Editing an antibody Fv against an ester cyclase from Nitriliruptor sp.

Target ester cyclase: MAETRAMTTTQLRTTILEFLGAVNAHDVERTLGFFTDDAVWEGTGAATPAVGHDAIAKVLKDLFRGFPDVHFPLEDVEVYRAVDGDRALTYWTNIMTMEGPFGGFAATGRTAKGRGMCRYEFRDGKIAEHLIIFDEMELSRQLGLLPSDDSVGFRLLAGLQHLTTPIARRLRRH

Starting Fv: VH: EVQLQESGPSLVKPSQTLSLTCSVTGVSVDGGRWNWIRKFPGNKFEYMGYILSDGKTYYNPSLKSRISFTRDTSKNQFYLKLNSVTTEDTATYYCAITVLIIWGAGTTVTVSS VL: DVVMTQSPVSLPVSLGDQASISCRSSQSLLDKNGDTNLHWFLQKPGQSPKLLIYKDDIRLSGVPDRFSGSGSGTDFTFKISRVEAEDLGVYFCFQSVEKVGTFGGGTKLEIK

The predicted pose of the binder on its target:
């Protein structure tokens, strides 16, 4: 039987906070050093997972290009260790200003305060899987990509959906 | 809103140690990258280096023997010490966050007898 | 190690003129992640430096589209298509390919 090395809870937390510290420094090379060579980055807003350092570097590069001030306050980070294995969940907050293009959208110059969760799976002391989940609609509203819930713009968007959705359903079925 | 403000002496004598404080509001110094930059007379900038959240520091090689950075998360401040100053250290000193996206107002330090 | 050579040192202009500022690096500023780590700052009189162009091609919000940057791995140009009074000040290029990057020598944009 193969014997696996387990990380302590302290090691998991320390590694996650050092990783986020590298992200907060916008240091792509240092951040990549926390990942296994074959690591997988998944998340909200991504069509396919980023696999390996080159793909993960592009995720980081795109984030820092869109949001040159993006920051995840380490004091806000909560770490929850899984019952089994070298796995953890985190809760985090961030602040970011959309100064560059991101996700196919032009910069809006708006500042958002985000929150979300990540799931980490470690192998040999490095991140092998990283999943990030956040409220994309709330972030989009703060960044000015979607109207607020109680605005005239939201009511117009909802009204438009009544017109376009029957057409889109018909086209997809054929 | 993130704001940075430098403070310290405006006049320091040669051979003394220059100590500067950057006070930060709107974000915690426990995380990220915290920079010191100075501007000499004649509009020449020098990036002095930075400190990371884990306490790791990176210094401009020209200053490495004389400079140190520290931080105090309970006060939300980070610090510059520059030893053995000369008149060549007369400059306006700035602190900045991350990739120099937000700068403090700057503090002018004159080194003279 | 990376030397940034910026020219001219002083650039006198009339309002409405085109302005062009050159910055050359001793090494390529393209990193292995595909970023070009060349940035442009403006310091107006009595103010802190302000980042205008980030990583070669990102014009920050609030920066007018009359400002533009172009370049290759070692040669970069910052242009203002029509200078306005609010554009006067000192412009700097800055490289961040090294952990502790370096600034160009600065270009003072001033009225003739």
């Amino acid at each position: 039987m193969a014997e696996t090395r387990a990380m302590t809870t302290t090691q998991l937390r320390t590694t996650i906070l050092e990783f986020l510290g590298a992200v907060n420094a916008h240091d792509v090379e240092r951040t990549l050093g926390f990942f296994t060579d074959d690591a997988v980055w998944e998340g909200t807003g991504a069509a396919t997972p980023a696999v390996g350092h080159d793909a993960i570097a592009k995720v980081l590069k795109d984030l820092f290009r869109g949001f040159p001030d993006v920051h995840f306050p380490l004091e806000d980070v909560e770490v929850y260790r899984a019952v089994d294995g070298d796995r953890a969940l985190t809760y985090w907050t961030n602040i970011m200003t959309m100064e560059g293009p991101f996700g196919g959208f032009a910069a809006t110059g708006r500042t958002a305060k985000g929150r979300g969760m990540c799931r980490y799976e470690f192998r040999d002391g490095k991140i092998a899987e990283h999943l990030i989940i956040f409220d994309e609609m709330e972030l989009s509203r703060q960044l000015g990509l979607l109207p607020s819930d109680d605005s005239v713009g939201f009511r117009l968007l909802a009204g438009l959906q009544h017109l376009t959705t029957p057409i889109a359903r018909r086209l997809r079925r054929h | 809103e993130v704001q940075l403000q430098e403070s310290g002496p405006s006049l320091v004598k040669p051979s003394q140690t220059l100590s500067l404080t950057c006070s930060v509001t709107g974000v915690s110094v426990d995380g990220g990258r915290w920079n010191w930059i100075r501007k000499f007379p004649g509009n020449k900038f020098e990036y002095m280096g930075y400190i990371l959240s884990d306490g790791k520091t990176y210094y401009n090689p020209s200053l490495k023997s004389r400079i140190s950075f520290t931080r105090d998360t309970s006060k939300n401040q980070f610090y510059l010490k520059l030893n053995s100053v000369t008149t060549e250290d007369t400059a306006t000193y700035y602190c900045a966050i991350t990739v120099l996206i937000i700068w403090g107002a700057g503090t002018t330090v004159t080194v003279s007898s | 190690d990376v030397v940034m050579t910026q020219s001219p040192v002083s650039l006198p202009v009339s309002l409405g003129d085109q302005a062009s500022i050159s910055c050359r690096s001793s090494q390529s500023l393209l990193d292995k992640n595909g970023d070009t780590n060349l940035h442009w700052f403006l310091q107006k009189p009595g103010q802190s430096p302000k980042l205008l162009i980030y990583k070669d091609d990102i014009r920050l919000s609030g920066v007018p589209d009359r400002f533009s940057g172009s370049g290759s791995g070692t040669d970069f140009t910052f242009k203002i298509s029509r200078v306005e009074a609010e554009d006067l000040g000192v412009y700097f290029c800055f490289q961040s390919v090294e952990k502790v990057g370096t600034f160009g020598g600065g270009t003072k944009l001033e009225i003739k």

The site lay across helices and loops rich in charged residues. The heavy chain met target Ala25, His26, Arg30, Pro68, Asp69 and His71. The light chain formed salt bridges with target Asp27, Glu29, Lys61 and Arg65, and also reached Pro68 and Glu99. Binder residues are labelled heavy or light and numbered sequentially along each chain. All structures and outcomes here were predicted by a structural model and, though plausible, have not been checked by experiment.

1. The first candidate carried methionine in place of heavy Arg33, asparagine in place of heavy Thr98 and tryptophan in place of light Gly34. It ranked far lower than the start, which remained the working design. The arginine (CDR-H1) and threonine (CDR-H3) had rested against target Ala25 and His26, while the glycine (CDR-L1) grazed Lys61. No reliable placement emerged, so lost packing could not be distinguished from crowding by the tryptophan.

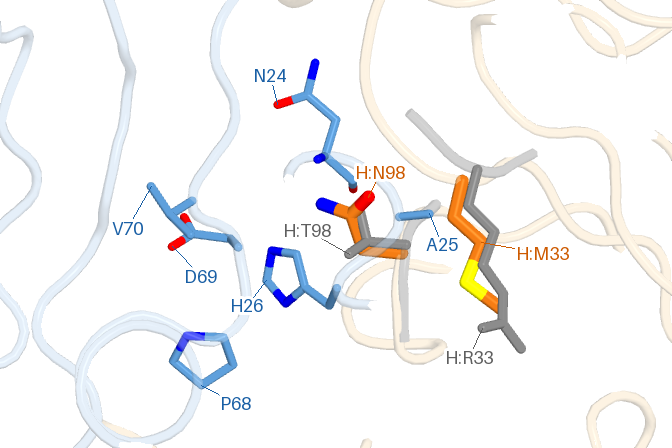
Methionine in place of heavy Arg33 and asparagine in place of heavy Thr98, overlaid on the earlier pose near target Ala25 and His26, with old side chains gray, new ones orange and target residues blue. Throughout, dashed lines are the polar contacts of just the one model drawn; the text goes by what most predictions agree on, which may be fewer bonds.

2. Tryptophan in place of light Asn33 was predicted to impair binding and was dropped. This CDR-L1 asparagine had lightly brushed target Val28, Glu29, Ala57 and Lys61. A bulky indole may not have fitted there, although its position could not be established.

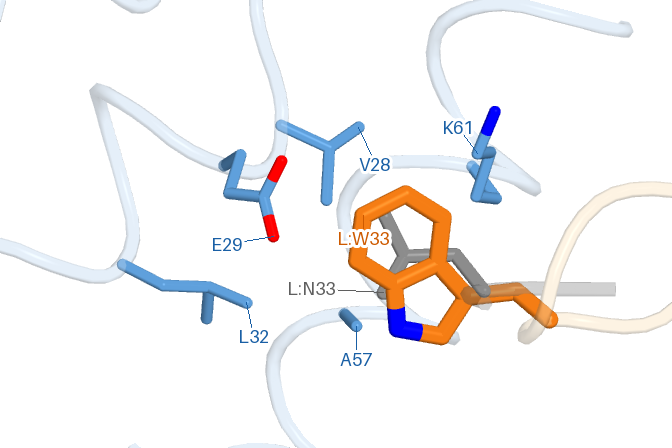
Tryptophan in place of light Asn33, near target Val28, Glu29, Ala57 and Lys61.

3. With tyrosine in place of heavy Leu52, glutamate in place of light Asp35 and aspartate in place of light Ile58, the candidate ranked far lower and was set aside. The leucine (CDR-H2) had lain against target Arg30, the aspartate (CDR-L1) had paired with Lys61 and Arg65, and the isoleucine (CDR-L2) had leaned on Arg65. Offering more negative charge to this basic patch did not suffice in this combination, and the new contacts were too uncertain to show why.

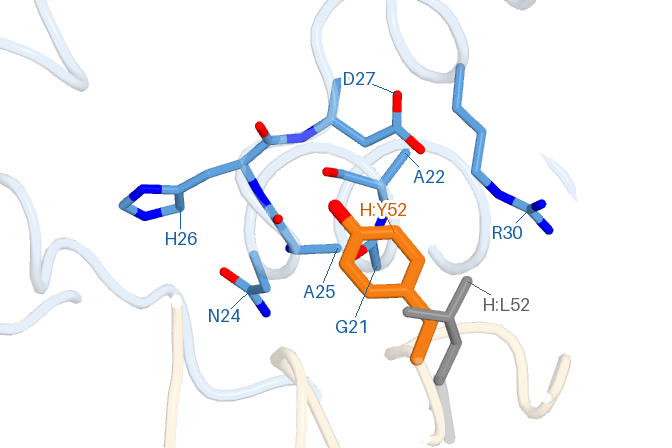
Tyrosine in place of heavy Leu52, overlaid on the earlier pose near target Ala25 and Arg30.

4. Glycine in place of heavy Asp54, isoleucine in place of heavy Tyr58 and asparagine in place of light Leu60 were predicted to impair binding greatly, and none was kept. In CDR-H2, the aspartate had made a salt bridge and the tyrosine a hydrogen bond to target Arg30, which neither new side chain could supply. The CDR-L2 leucine had pressed against target Glu99. The model gave no dependable arrangement for this complex.

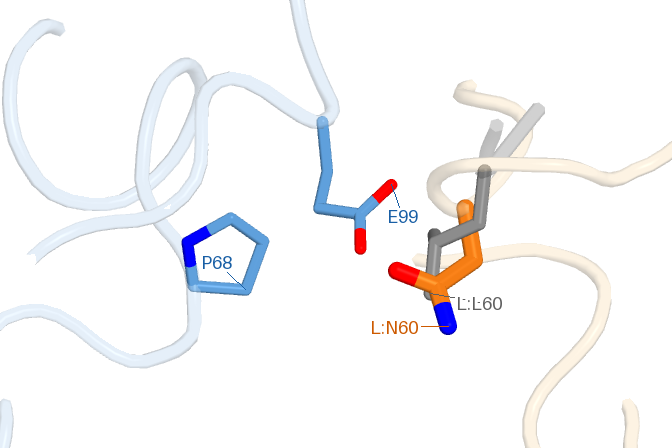
Asparagine in place of light Leu60, overlaid on the earlier pose near target Pro68 and Glu99.

5. This candidate combined glycine in place of heavy Ser28, glycine in place of light Asp35 and isoleucine in place of light Tyr54. It ranked far lower and was discarded. The serine had only skimmed target His71 and Glu75, but the aspartate had bridged Lys61 and Arg65, and the framework tyrosine had covered Arg65 and Pro68. Losing both charge pairing and aromatic packing there was a plausible cause, though the binding geometry was unresolved.

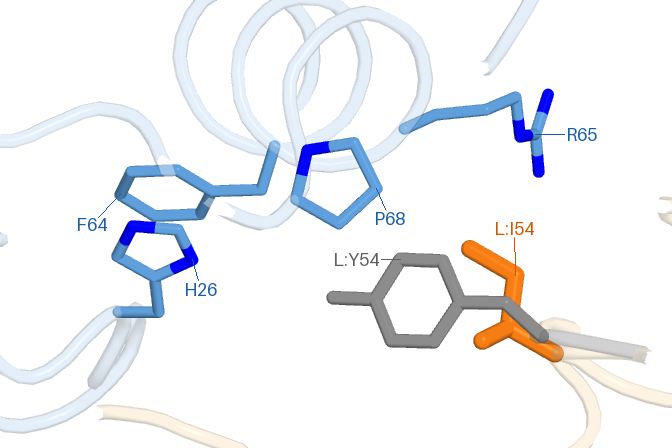
Isoleucine in place of light Tyr54, overlaid on the earlier pose near target Phe64, Arg65 and Pro68.

6. Leucine in place of heavy Lys56, serine in place of light Arg59 and aspartate in place of light Leu60 ranked far lower, leaving the working design unchanged. The lysine had sat near the like-charged target Arg30, while the arginine had grazed Glu99 and the leucine had packed against it. The edits may have traded one repulsion for another by putting an acid beside target Glu99, but no trustworthy structure confirmed this.

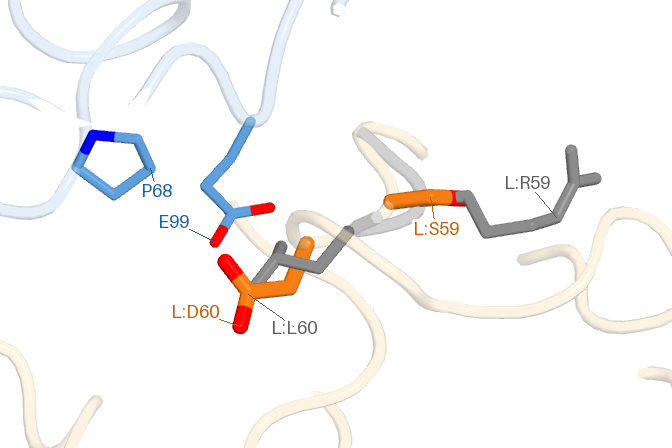
Aspartate in place of light Leu60 and serine in place of light Arg59, overlaid on the earlier pose near target Pro68 and Glu99.

7. With tryptophan in place of heavy Asp30, isoleucine in place of heavy Leu52 and arginine in place of light Lys99, the candidate ranked higher and became the working design. The CDR-H1 aspartate had scarcely reached target Leu74 and Glu75, whereas tryptophan packed against both and against Leu17. An aromatic ring probably suited those leucines better than a carboxylate did. The isoleucine kept the contact with target Arg30, and the CDR-L3 arginine kept the salt bridge to Asp27. Elsewhere, the heavy Gly31 backbone gained a hydrogen bond to target Asn24, heavy Arg33 gained one to the target Ala25 backbone, and the charge of heavy Lys56 no longer sat close to target Arg30. No single edit could be credited.

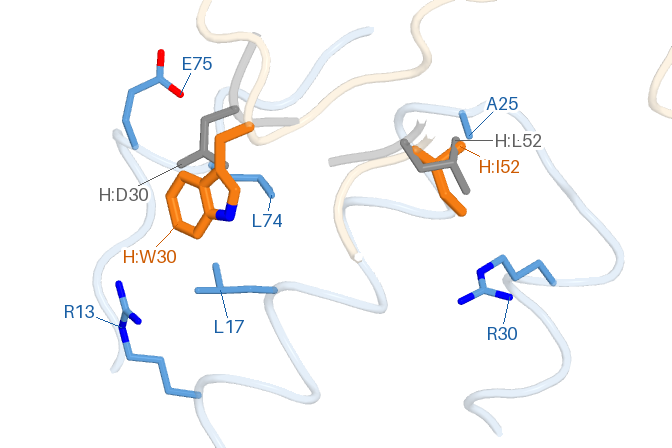
Tryptophan in place of heavy Asp30 and isoleucine in place of heavy Leu52, near target Leu17, Arg30, Leu74 and Glu75.

8. Aspartate in place of heavy Trp30, leucine in place of heavy Ile52 and glycine in place of heavy Val99 were predicted to impair binding severely and were rejected. Two edits restored starting residues, giving up the ring that lay on target Leu17 and Leu74. The third removed a CDR-H3 side chain from against target His26 and may have loosened that loop. The candidate could not be placed with confidence.

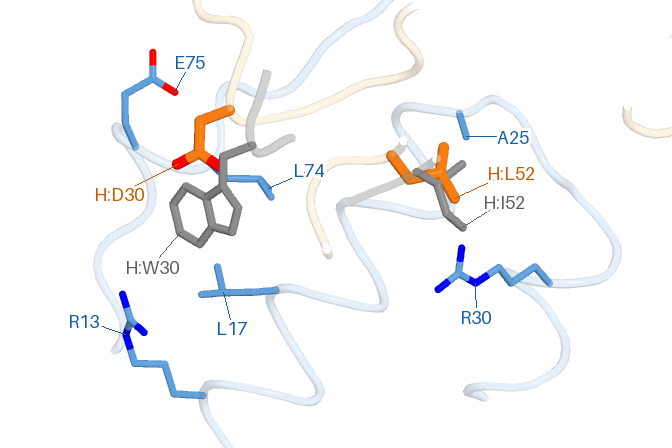
Aspartate in place of heavy Trp30 and leucine in place of heavy Ile52, near target Leu17, Arg30 and Leu74.

9. Next came aspartate in place of heavy Val99, aspartate in place of light Asn33 and tyrosine in place of light Ile58. The candidate ranked far lower and was not kept. The valine had contacted target His26, the asparagine Lys61, and the isoleucine Arg65 and Gly100. Burying a charge or fitting a larger ring might have been costly, but the new contacts remained undetermined.

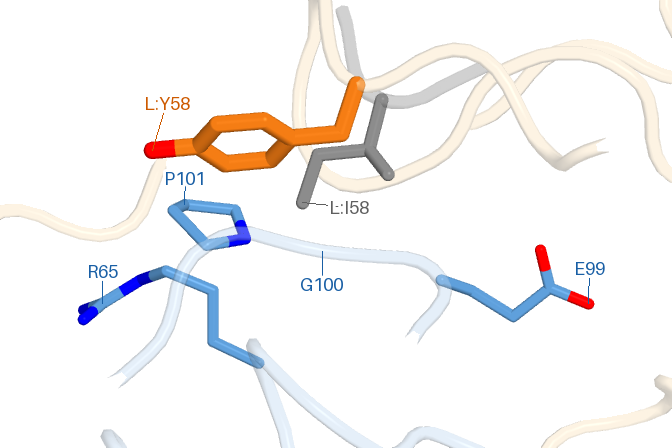
Tyrosine in place of light Ile58, near target Arg65, Gly100 and Pro101.

10. Aspartate in place of heavy Trp30, asparagine in place of heavy Tyr58 and tyrosine in place of light Ile58 ranked far below the working design, which stood. Heavy Tyr58 had by then only a glancing contact with target Asp27 and Arg30. Losing the tryptophan on target Leu17 and Leu74, or the isoleucine on Arg65, therefore seemed a likelier cause, though the model settled on no clear binding mode.

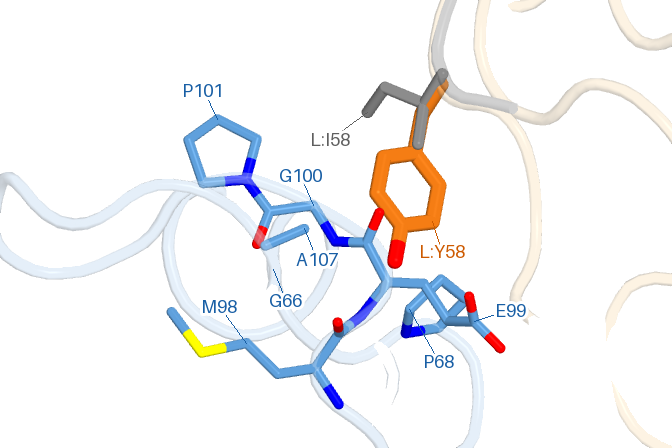
Tyrosine in place of light Ile58, overlaid on the earlier pose near target Glu99, Gly100 and Pro101.

11. Lysine in place of light Tyr54 was predicted to impair binding greatly and was dropped. The tyrosine had hydrogen-bonded to the backbone of target Phe64 and rested on Pro68. Lysine lacks that flat ring and could have brought positive charge near target Arg65. Its placement was uncertain, but this lone edit suggested that a framework residue was central to the interface.

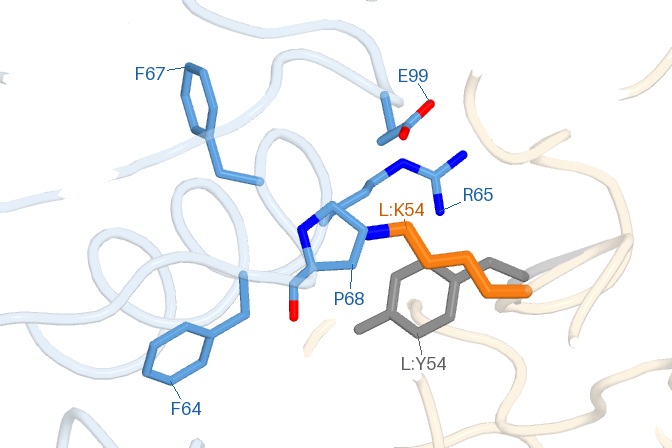
Lysine in place of light Tyr54, overlaid on the earlier pose near target Phe64, Arg65 and Pro68.

12. A candidate with aspartate in place of heavy Ser53, isoleucine in place of light Leu60 and glycine in place of light Ser61 ranked far lower and was discarded. The heavy serine had just touched target Gly21, Ala22 and Leu74. The light residues had held target Glu99, the leucine by packing and the serine by backbone and side-chain hydrogen bonds. That hold may have weakened, but without a reliable complex the cause stayed open.

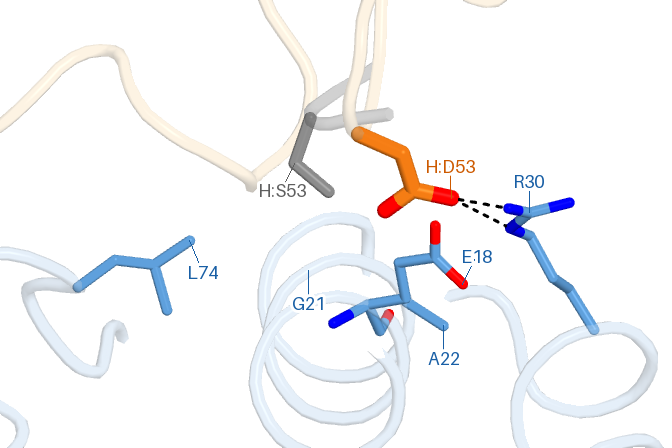
Aspartate in place of heavy Ser53, near target Glu18, Gly21, Ala22 and Leu74.

13. Histidine in place of heavy Tyr58, glycine in place of light Asp35 and isoleucine in place of light Arg59 ranked lower and were not carried forward. Neither histidine nor glycine made a lasting contact, and isoleucine grazed target Glu99 as arginine had. The aspartate's salt bridges to target Lys61 and Arg65 vanished, light Tyr54 lost its hydrogen bond, and heavy Lys56 again approached the charge of target Arg30. A new bridge from light Lys32 to target Asp54 apparently did not compensate.

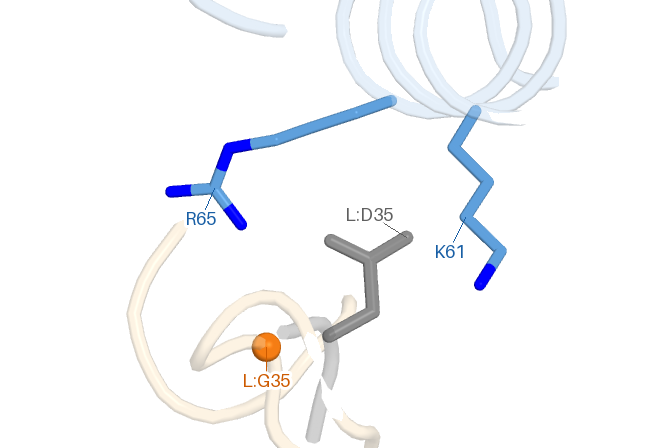
Glycine in place of light Asp35, near target Lys61 and Arg65.

14. Serine in place of heavy Gly31 was predicted to improve binding and entered the working design. This CDR-H1 position kept its backbone hydrogen bond to target Asn24, added hydrogen bonds to His71 and Glu75, and nestled against Pro73 and Leu74. A small hydroxyl side chain seemed well suited to reaching polar partners that glycine had left unused. The heavy Ser28 backbone also gained a hydrogen bond to target Glu75, and light Lys55 settled against target Arg65.

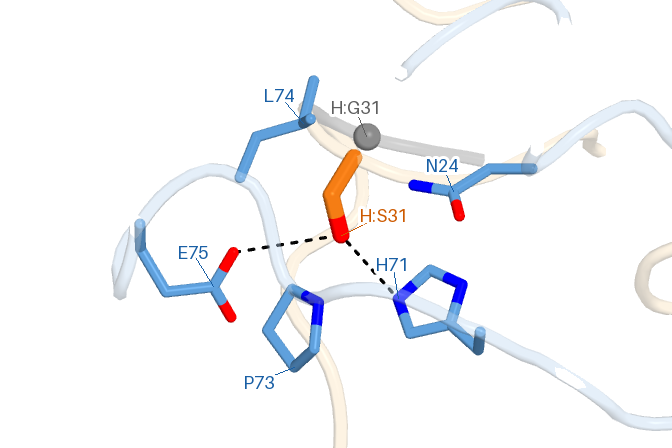
Serine in place of heavy Gly31, near target Asn24, His71, Pro73, Leu74 and Glu75.

Candidate 14 was the best overall and ranked far higher than the start. It carried heavy Trp30, Ser31 and Ile52, together with light Arg99.

Final Fv: VH: EVQLQESGPSLVKPSQTLSLTCSVTGVSVWSGRWNWIRKFPGNKFEYMGYIISDGKTYYNPSLKSRISFTRDTSKNQFYLKLNSVTTEDTATYYCAITVLIIWGAGTTVTVSS VL: DVVMTQSPVSLPVSLGDQASISCRSSQSLLDKNGDTNLHWFLQKPGQSPKLLIYKDDIRLSGVPDRFSGSGSGTDFTFKISRVEAEDLGVYFCFQSVERVGTFGGGTKLEIK

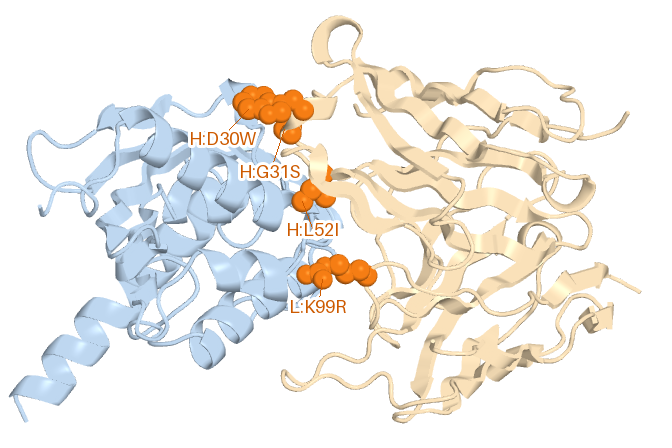
The whole final complex, with the target pale blue, the binder pale orange and side chains that differ from the start as orange spheres.

On the heavy chain, the predictions favored a small hydrogen-bonding residue at position 31, facing target His71 and Glu75, the only gain traced to a single edit. They also favored, as a group, a large aromatic at heavy 30 against target Leu17 and Leu74, a branched hydrophobic residue at heavy 52 against Ala25 and Arg30, and arginine at light 99 beside Asp27 and Glu29.

The favored designs retained acids at heavy 54 and light 35 for target Arg30 and Arg65, and compact side chains at heavy 98 and 99 against target His26. They also kept light Tyr54 and Ile58 around target Arg65, and light Leu60 and Ser61 at target Glu99. The predictions argued directly against tryptophan at light 33 and lysine at light 54. Less conclusively, since those edits came in groups, they disfavored cutting contacting side chains back to glycine or putting acids where hydrophobic residues had packed.